Engineer: How does an antibody grip a surface where aromatic and aliphatic groups lie among charged side chains and exposed backbone? The site is on a biotin attachment protein from Micrococcaceae.

The target sequence is: MSEILFPVLSEKNLEAGGTVATWFAPGRHRSGQDELIAELAVDKVDMEITAPEARTLTHLVEEGAIVKQQTVIATIG

The starting antibody Fv is: VH: EVKLVESGGGLVKPGGSLKLSCAASGFTFSSHAMSWVRQSPEKRLEWVAEVWYKGNYDYYPDTVTGRFTISRDNAKNILYLEMSSLRSEDTAMYYCTRLGGKPPSEGSMEYWGQGTLVTVSA VL: DILLTQSPASLSASVGETVTITCRASENINNKLAWYQQKQGKSPQLLVYNANTLAEGVPSRFSGSGSDTQFSLKINTLQPEDFGTYYCQHSGDGPLTFGGGTKLEIK

This is the structural model for those sequences.
């Protein structure tokens, strides 16, 4: 099982909040390797996240929830 | 108040087809995964379909794969279950459920309708 | 698929007693287990999710416990409205599955 973290997009302010703007893949089900699974947003910057492995995706946060950088937002395994 | 109302059940012969509907109200339907769960005359419960909130992912157990299709109309707040090639073992009360789509209740049937009866008999 | 074995299949108890119903999973499912109550003639209702979290509106006399493969539902100070059938359910990854149910009759 691997953790998927909200990346560090602002090293000056590690406490900056961001959101999972969109889940593109459902939890509890297998994702394909490199499948697009989420779009994250911090301020005006968007970032896409893909599945690092072809394993079961588990969501840990819902769309629109505000989370800090480095928060675990999903697991895959 | 979350409300789920199933309809479309009835008596069909083996090999027949039937389409169930579930009218949803009291919540933002388009934000929630939905499922169908059936209860046999022997009172056993079986999950038979689930659909992602956007309608683009659907999942089934092996017992119904290829025969049942779940779908949703997010504009009308209606969940559907199309059933084909019906067998006597498909006889059950069919419940529409709101499926937990996020932690912590993910995978739990949060709310259930009253059910609609499907009877498959010669 | 996860096989859930409930025990006992049925039990009778008096109002005011404390009862415990168990659910055993065929493999480790962590805390991904829910409990439902189905009263006679009605649809099931969620009581507990993630093994030990009470659903909204559920009385505190209900409690869930356990993890991995062994789970319990405890009902303290049994009330007349608690009779019915109780089901456990695997809520984790893969197919969602249910136990066979436990019928609780109130003497």
């Amino acid at each position: 099982m691997s953790e998927i973290l909200f990346p560090v997009l602002s090293e000056k302010n590690l406490e900056a909040g961001g959101t999972v703007a969109t889940w593109f893949a459902p939890g509890r089900h297998r994702s394909g390797q490199d499948e697009l699974i989420a779009e994250l947003a911090v301020d005006k910057v968007d970032m896409e996240i893909t599945a690092p492995e072809a394993r079961t995706l588990t969501h840990l946060v819902e769309e629109g929830a505000i989370v800090k950088q480095q928060t675990v937002i999903a697991t895959i395994g | 108040e979350v409300k789920l109302v199933e309809s479309g059940g009835g008596l069909v012969k083996p090999g027949g087809s039937l389409k169930l509907s579930c009218a949803a109200s009291g919540f933002t339907f388009s934000s929630h995964a939905m499922s169908w769960v059936r209860q046999s005359p022997e009172k056993r419960l079986e999950w038979v379909a689930e659909v992602w909130y956007k309608g683009n992912y659907d999942y089934y157990p092996d017992t119904v794969t290829g025969r049942f299709t779940i779908s949703r109309d997010n504009a009308k707040n209606i969940l559907y279950l199309e059933m084909s090639s019906l067998r006597s073992e498909d006889t059950a009360m069919y419940y529409c459920t709101r499926l937990g789509g996020k932690p912590p209740s993910e995978g739990s049937m949060e709310y259930w309708g009253q059910g609609t009866l499907v009877t498959v008999s010669a | 698929d996860i096989l859930l074995t409930q025990s006992p299949a049925s039990l009778s108890a008096s109002v005011g007693e404390t009862v415990t119903i168990t659910c055993r999973a065929s493999e480790n499912i962590n805390n991904k287990l829910a409990w439902y109550q189905q009263k006679q003639g009605k649809s099931p209702q969620l009581l507990v999710y993630n093994a030990n979290t009470l659903a909204e509106g559920v009385p505190s006399r209900f409690s869930g416990s356990g993890s991995d493969t062994q789970f319990s539902l405890k009902i303290n100070t049994l009330q007349p409205e608690d009779f019915g059938t109780y089901y456990c359910q695997h809520s984790g990854d893969g197919p969602l599955t249910f136990g066979g149910g436990t019928k609780l009759e109130i003497k």

Analyst: It has to cover the nonpolar parts while finding partners for the polar groups it takes out of water. Here a stretch from Thr22 to His29 lies beside Glu35 and a second stretch from Thr56 to Glu63. Numbering is sequential along each chain, and binder residues are marked heavy or light. Every structure and change in binding discussed here is a computational prediction, not an observation.

Engineer: Light Gly92 hydrogen-bonds through its backbone to target Arg28. What does light Gly92Met do?

Analyst: The design ranks lower than the start. Methionine only grazes Arg28, and the backbone bonds from both light 92 and light Gly94 disappear. A side chain here probably disturbs the loop shape that presents those backbone groups.

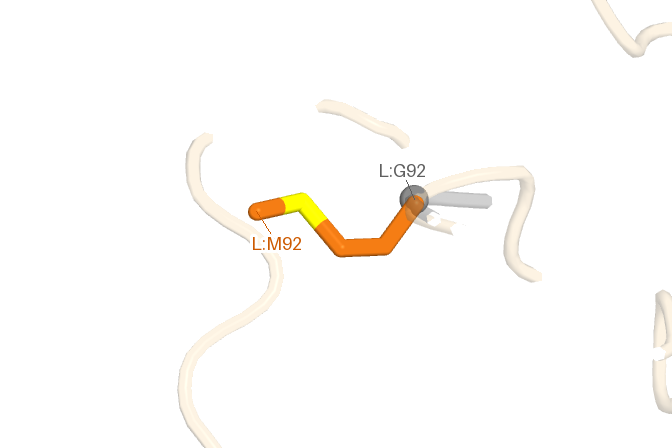
Light Gly92Met, with the old side chain gray and the new one orange; target residues, blue in these close-ups, are too distant to be drawn here. Here and below, any dashes link polar atoms that lie close in one sampled model; the text follows the consensus of the predictions, so the two can differ.

Engineer: Heavy Pro104 has no lasting contact with the target. What about heavy Pro104Ser?

Analyst: The predicted effect is positive, and this becomes the incumbent. Serine makes no lasting contact either, but neighboring heavy Pro103, already against target Leu60, now also reaches Val61 and Glu62. Removing one proline may free the loop to seat the other better.

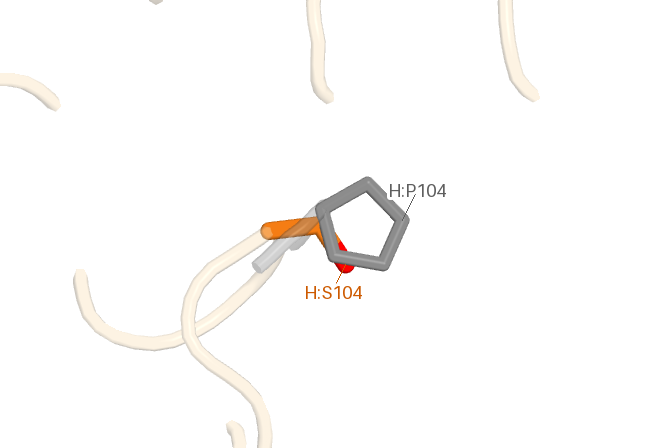
Heavy Pro104Ser, with no target residue near enough to be drawn.

Engineer: Light Leu96 rests against target Arg28. How does light Leu96Glu fare?

Analyst: It is predicted to be severely damaging, and no reliable binding pose emerges. Glutamate may seem a natural partner for arginine, but heavy Glu50 already pairs with it. My inference is that a second acid is costly to bury where leucine supplies a nonpolar wall.

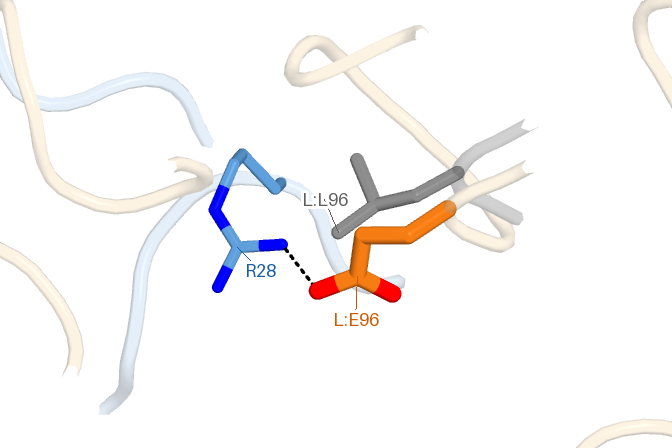
Light Leu96Glu with target Arg28.

Engineer: Heavy Glu50 has that salt bridge to Arg28 and a hydrogen bond to target His29. What happens with heavy Glu50Trp?

Analyst: This design ranks far lower, and its placement on the target is too uncertain to read contacts from. Tryptophan cannot replace the negative charge, and its bulk may crowd the space the arginine needs.

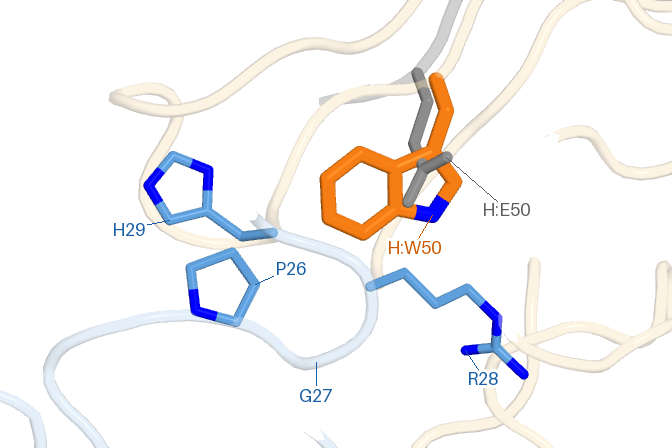
Heavy Glu50Trp with target Pro26, Gly27, Arg28 and His29.

Engineer: Heavy Tyr59 lies against target Pro26 and His29. And heavy Tyr59Pro?

Analyst: It is expected to be a much weaker binder, again with no dependable pose. Proline removes the broad aromatic face and constrains the backbone, and either could be responsible.

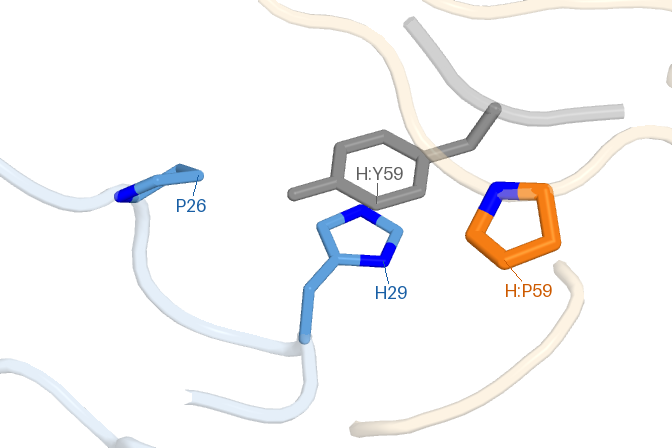
Heavy Tyr59Pro, laid onto the earlier design's pose, with target Pro26 and His29.

Engineer: In the incumbent, heavy Lys54 hydrogen-bonds to the backbone of target Trp23. What comes of heavy Lys54Phe?

Analyst: It ranks far higher and is the new incumbent. Phenylalanine settles against target Thr22 and Phe24. Heavy Trp52 gives up its packing on Phe24 but hydrogen-bonds to the backbone of Trp23 and Phe24, and heavy Glu50 adds packing against His29. Heavy Tyr53 loses its hydrogen bond to Glu63. The ring probably helps by covering a nonpolar patch while Trp52 takes over satisfying the backbone.

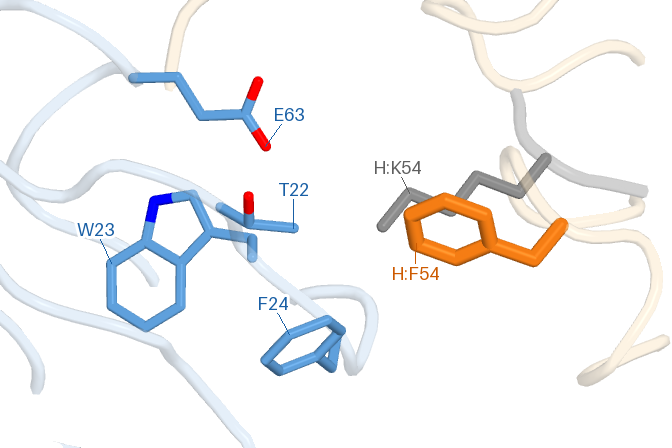
Heavy Lys54Phe with target Thr22, Trp23, Phe24 and Glu63.

Engineer: Heavy Tyr53 now leans on target Glu63, while heavy Glu106 touches and hydrogen-bonds to target His59. What if heavy Tyr53Lys and Glu106Asp come together?

Analyst: The pair is predicted to be beneficial, so both carry forward. Heavy Lys53 forms a salt bridge with Glu63, heavy Asp106 lies against Arg28 instead of His59, and heavy Trp52 regains its packing on Phe24. Matching the charge of Glu63 is a plausible gain, but neither swap can be credited alone.

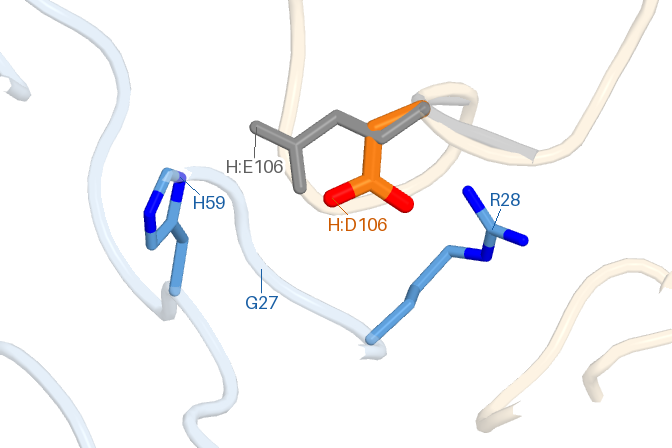
Heavy Glu106Asp with target Gly27, Arg28 and His59.

Engineer: Heavy Pro103 now spans target His59, Leu60, Val61 and Glu62. What does heavy Pro103Ser give?

Analyst: It ranks lower. Serine merely brushes Glu62, while heavy Trp52 loses its packing on Phe24 and heavy Asp106 its packing on Arg28. Hydrogen bonds do appear, from heavy Ser104 and Ser105 to His59 and from heavy Asn56 to the Phe24 backbone. They apparently cannot repay the loss of a rigid ring fitted against the target.

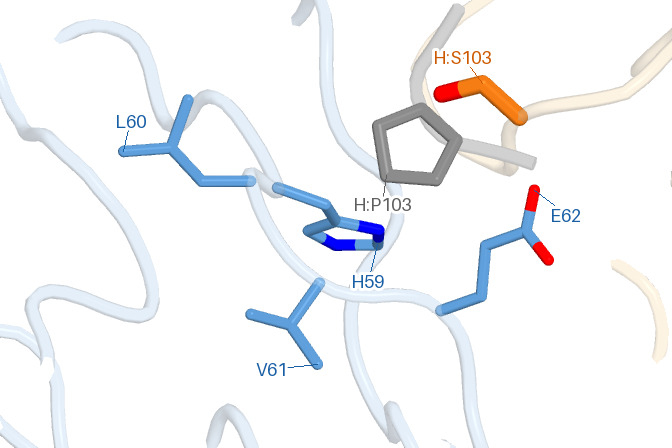
Heavy Pro103Ser with target His59, Leu60, Val61 and Glu62.

Engineer: Take heavy Lys53Gln with light Gly92Arg. The lysine pairs with target Glu63, and the glycine backbone bonds to Arg28.

Analyst: The predicted effect is strongly negative. Heavy Gln53 holds Glu63 with just a hydrogen bond, and light Arg92 scarcely meets Arg28. Light Gly94 loses a backbone bond to Arg28, light Leu96 slips off that residue, and light Asp93 leaves Thr56, although heavy Asp106 gains a salt bridge to Arg28. The light loop's disruption recalls Gly92Met, but the lost charge at heavy 53 may also contribute.

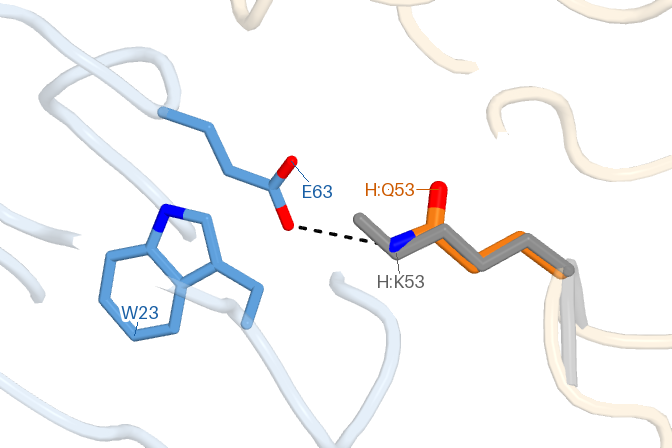
Heavy Lys53Gln with target Trp23 and Glu63.

Engineer: Heavy Gly107 hardly reaches target Arg28, and light Asp93 sits against target Thr56. How about heavy Gly107Ser with light Asp93Glu?

Analyst: Together they are predicted to be highly deleterious. Yet each new residue both touches and hydrogen-bonds to that same partner, and heavy Asn56 bonds to the Phe24 backbone. Against that, heavy Trp52 loses its packing on Phe24 and heavy Asp106 its packing on Arg28. These contacts do not explain so large a drop, and the blame cannot be divided.

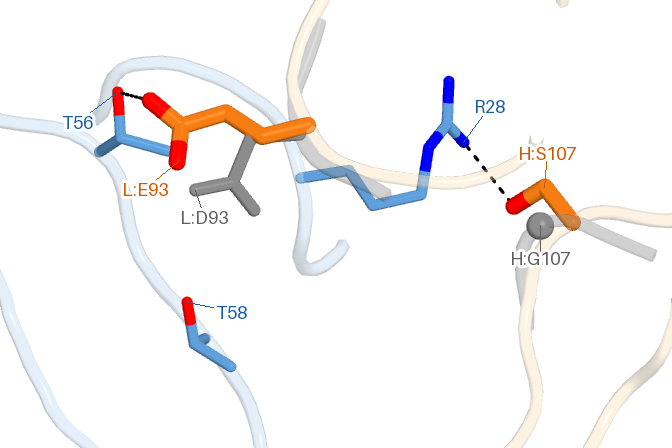
Light Asp93Glu and heavy Gly107Ser with target Arg28, Thr56 and Thr58.

Engineer: Heavy Tyr57 covers target Ala25, Pro26 and Glu35, and hydrogen-bonds to that glutamate. Where does heavy Tyr57Arg land?

Analyst: It is expected to be a weaker binder than the incumbent. Arginine makes a salt bridge with Glu35, but of the packing only that on Pro26 remains. The ring's coverage seems worth more than a charge pair.

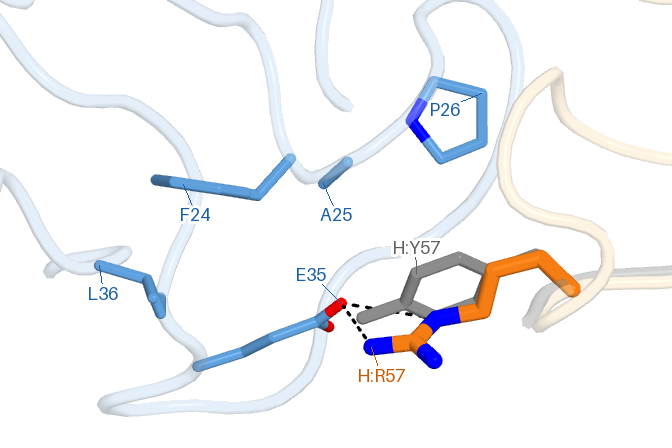
Heavy Tyr57Arg with target Phe24, Ala25, Pro26, Glu35 and Leu36.

Engineer: Heavy Trp52 lies along target Trp23 through Pro26, touches His59, and bonds to the backbone of Trp23 and Phe24. What about heavy Trp52Tyr?

Analyst: The swap is predicted to be neutral, and the incumbent stays. Tyrosine keeps the packing from Trp23 through Pro26 and the bond to Trp23. The Phe24 bond and His59 contact go, as does heavy Tyr57's contact with Ala25. An aromatic ring with a hydrogen-bond donor appears to do the main job.

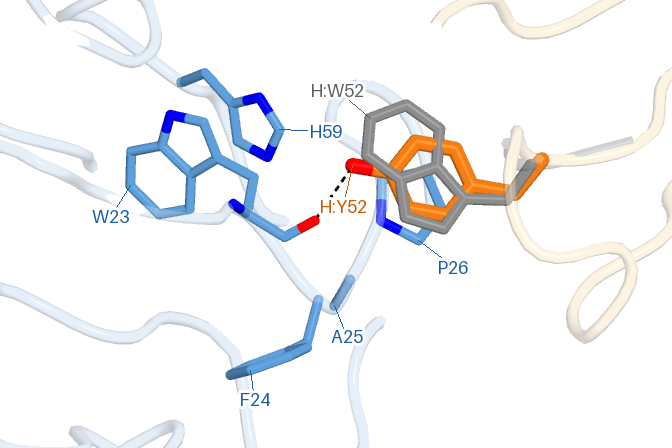
Heavy Trp52Tyr with target Trp23, Phe24, Ala25, Pro26 and His59.

Engineer: Consider heavy Tyr57Leu with Tyr59Gly. Both tyrosines touch target Pro26, the former also Ala25 and Glu35, the latter His29.

Analyst: That design ranks far lower and yields no trustworthy pose. Removing both rings probably leaves the surface around Pro26 poorly covered. This agrees with the earlier single swaps at these positions, though it isolates neither.

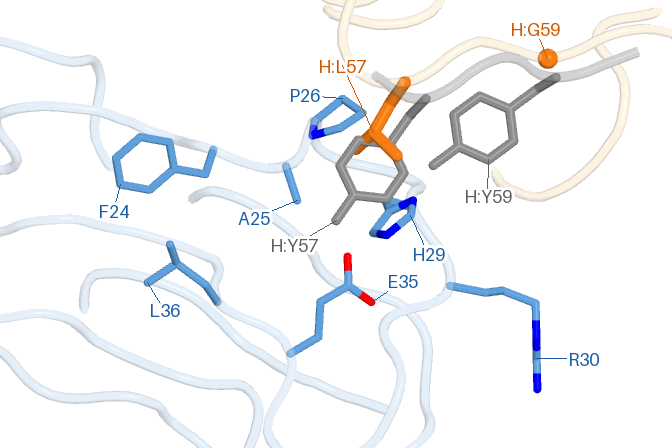
Heavy Tyr57Leu and Tyr59Gly with target Phe24, Ala25, Pro26, His29, Arg30, Glu35 and Leu36.

Engineer: Back at light Gly92, with its backbone bond to target Arg28, what does light Gly92Ser do?

Analyst: The predicted effect is negative. Serine makes only glancing contact with Arg28, light Gly94 loses its bonds to that residue, and light Asp93 leaves Thr56. Heavy Asp106 gains a salt bridge to Arg28, which is not enough. Since small, long and charged replacements all disturb this loop, it likely needs a backbone conformation that suits glycine.

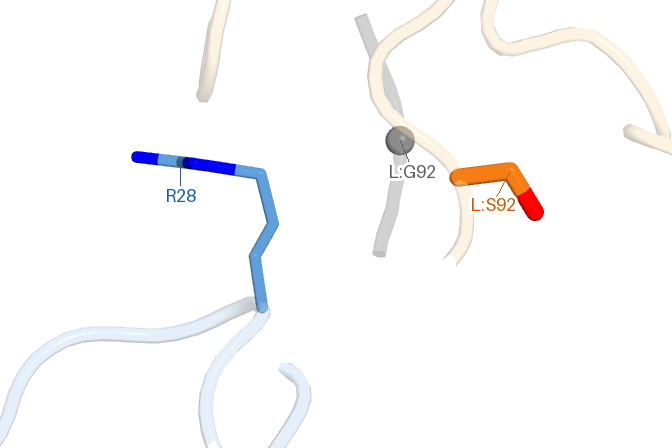
Light Gly92Ser with target Arg28.

Engineer: Heavy Phe54 rests on target Thr22 and Phe24, and light Gly94 bonds through its backbone to Arg28, including that residue's own backbone. What of heavy Phe54Asn with light Gly94Val?

Analyst: A much weaker binder is expected. Heavy Asn54 finds no stable contact, and light Val94 only skims Arg28. Heavy Trp52 loses packing on Trp23 and Phe24, and heavy Glu50 on His29, while heavy Asp106 again gains the Arg28 salt bridge. Both the nonpolar cover and the backbone grip suffer, so either swap or both could account for the drop.

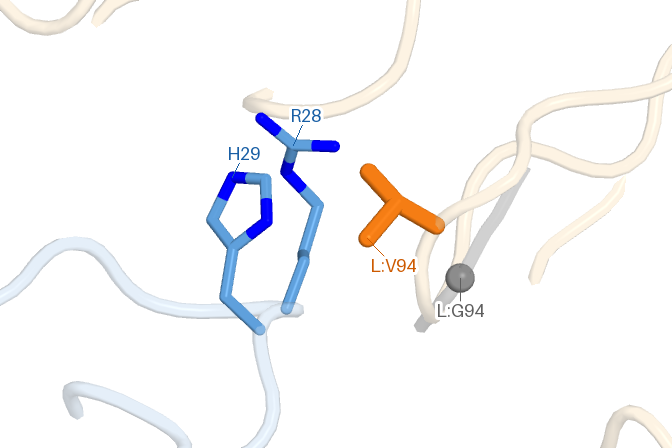
Light Gly94Val with target Arg28 and His29.

Engineer: Heavy Tyr57 still lies over target Ala25, Pro26 and Glu35, with its hydrogen bond to Glu35. How does heavy Tyr57Pro compare?

Analyst: It ranks lower. Proline touches only Pro26, and heavy Trp52 loses its packing on Phe24. As with arginine, the likely cost is giving up a ring broad enough to cover Ala25 and Glu35 as well.

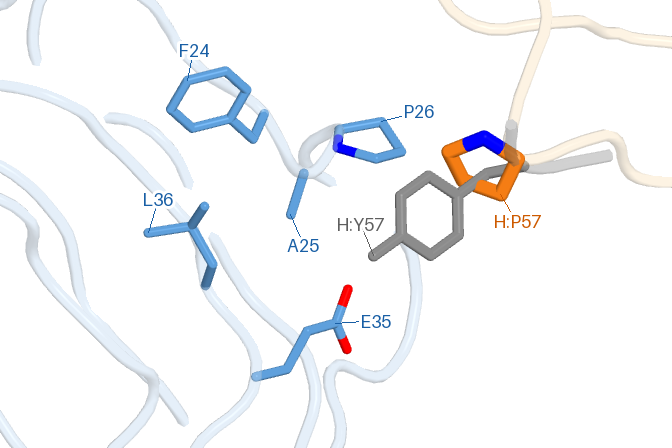
Heavy Tyr57Pro with target Phe24, Ala25, Pro26, Glu35 and Leu36.

Engineer: Which design stands best overall?

Analyst: The one carrying heavy Tyr53Lys, Lys54Phe, Pro104Ser and Glu106Asp, with the light chain unchanged. It ranks far higher than the start, and its interface is predicted with confidence.

Its sequence is: VH: EVKLVESGGGLVKPGGSLKLSCAASGFTFSSHAMSWVRQSPEKRLEWVAEVWKFGNYDYYPDTVTGRFTISRDNAKNILYLEMSSLRSEDTAMYYCTRLGGKPSSDGSMEYWGQGTLVTVSA VL: DILLTQSPASLSASVGETVTITCRASENINNKLAWYQQKQGKSPQLLVYNANTLAEGVPSRFSGSGSDTQFSLKINTLQPEDFGTYYCQHSGDGPLTFGGGTKLEIK

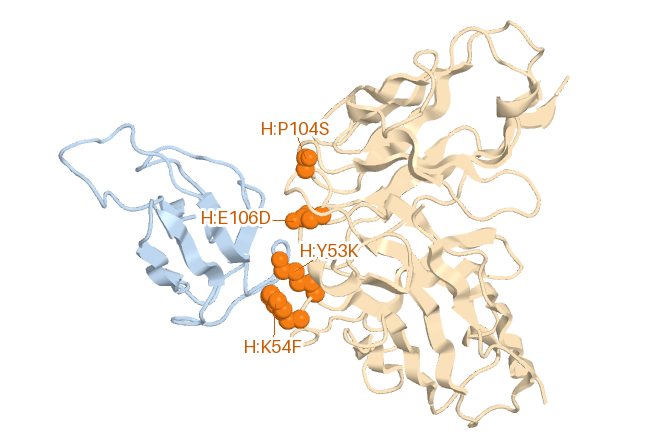
The whole final complex, with the target pale blue, the binder pale orange and the side chains that differ from the start as orange spheres.

Engineer: So what does this target want from a binder?

Analyst: The predictions favor aromatic cover along target Thr22 through Pro26: phenylalanine at heavy 54, tryptophan or tyrosine at heavy 52, and tyrosines at heavy 57 and 59. Around target Arg28 they favor an acid at heavy 50, nonpolar leucine at light 96, and backbone hydrogen bonds from glycines at light 92 and 94, though the case for 94 rests on a paired swap.

Against target His59 through Glu62, they favor proline at heavy 103 with a more flexible serine beside it. Lysine at heavy 53, facing Glu63, and aspartate at heavy 106 are supported as a pair.

They argue against a side chain at light 92, an acid at light 96, a bulky ring in place of heavy Glu50, and trading well-fitted rings for extra hydrogen bonds or salt bridges.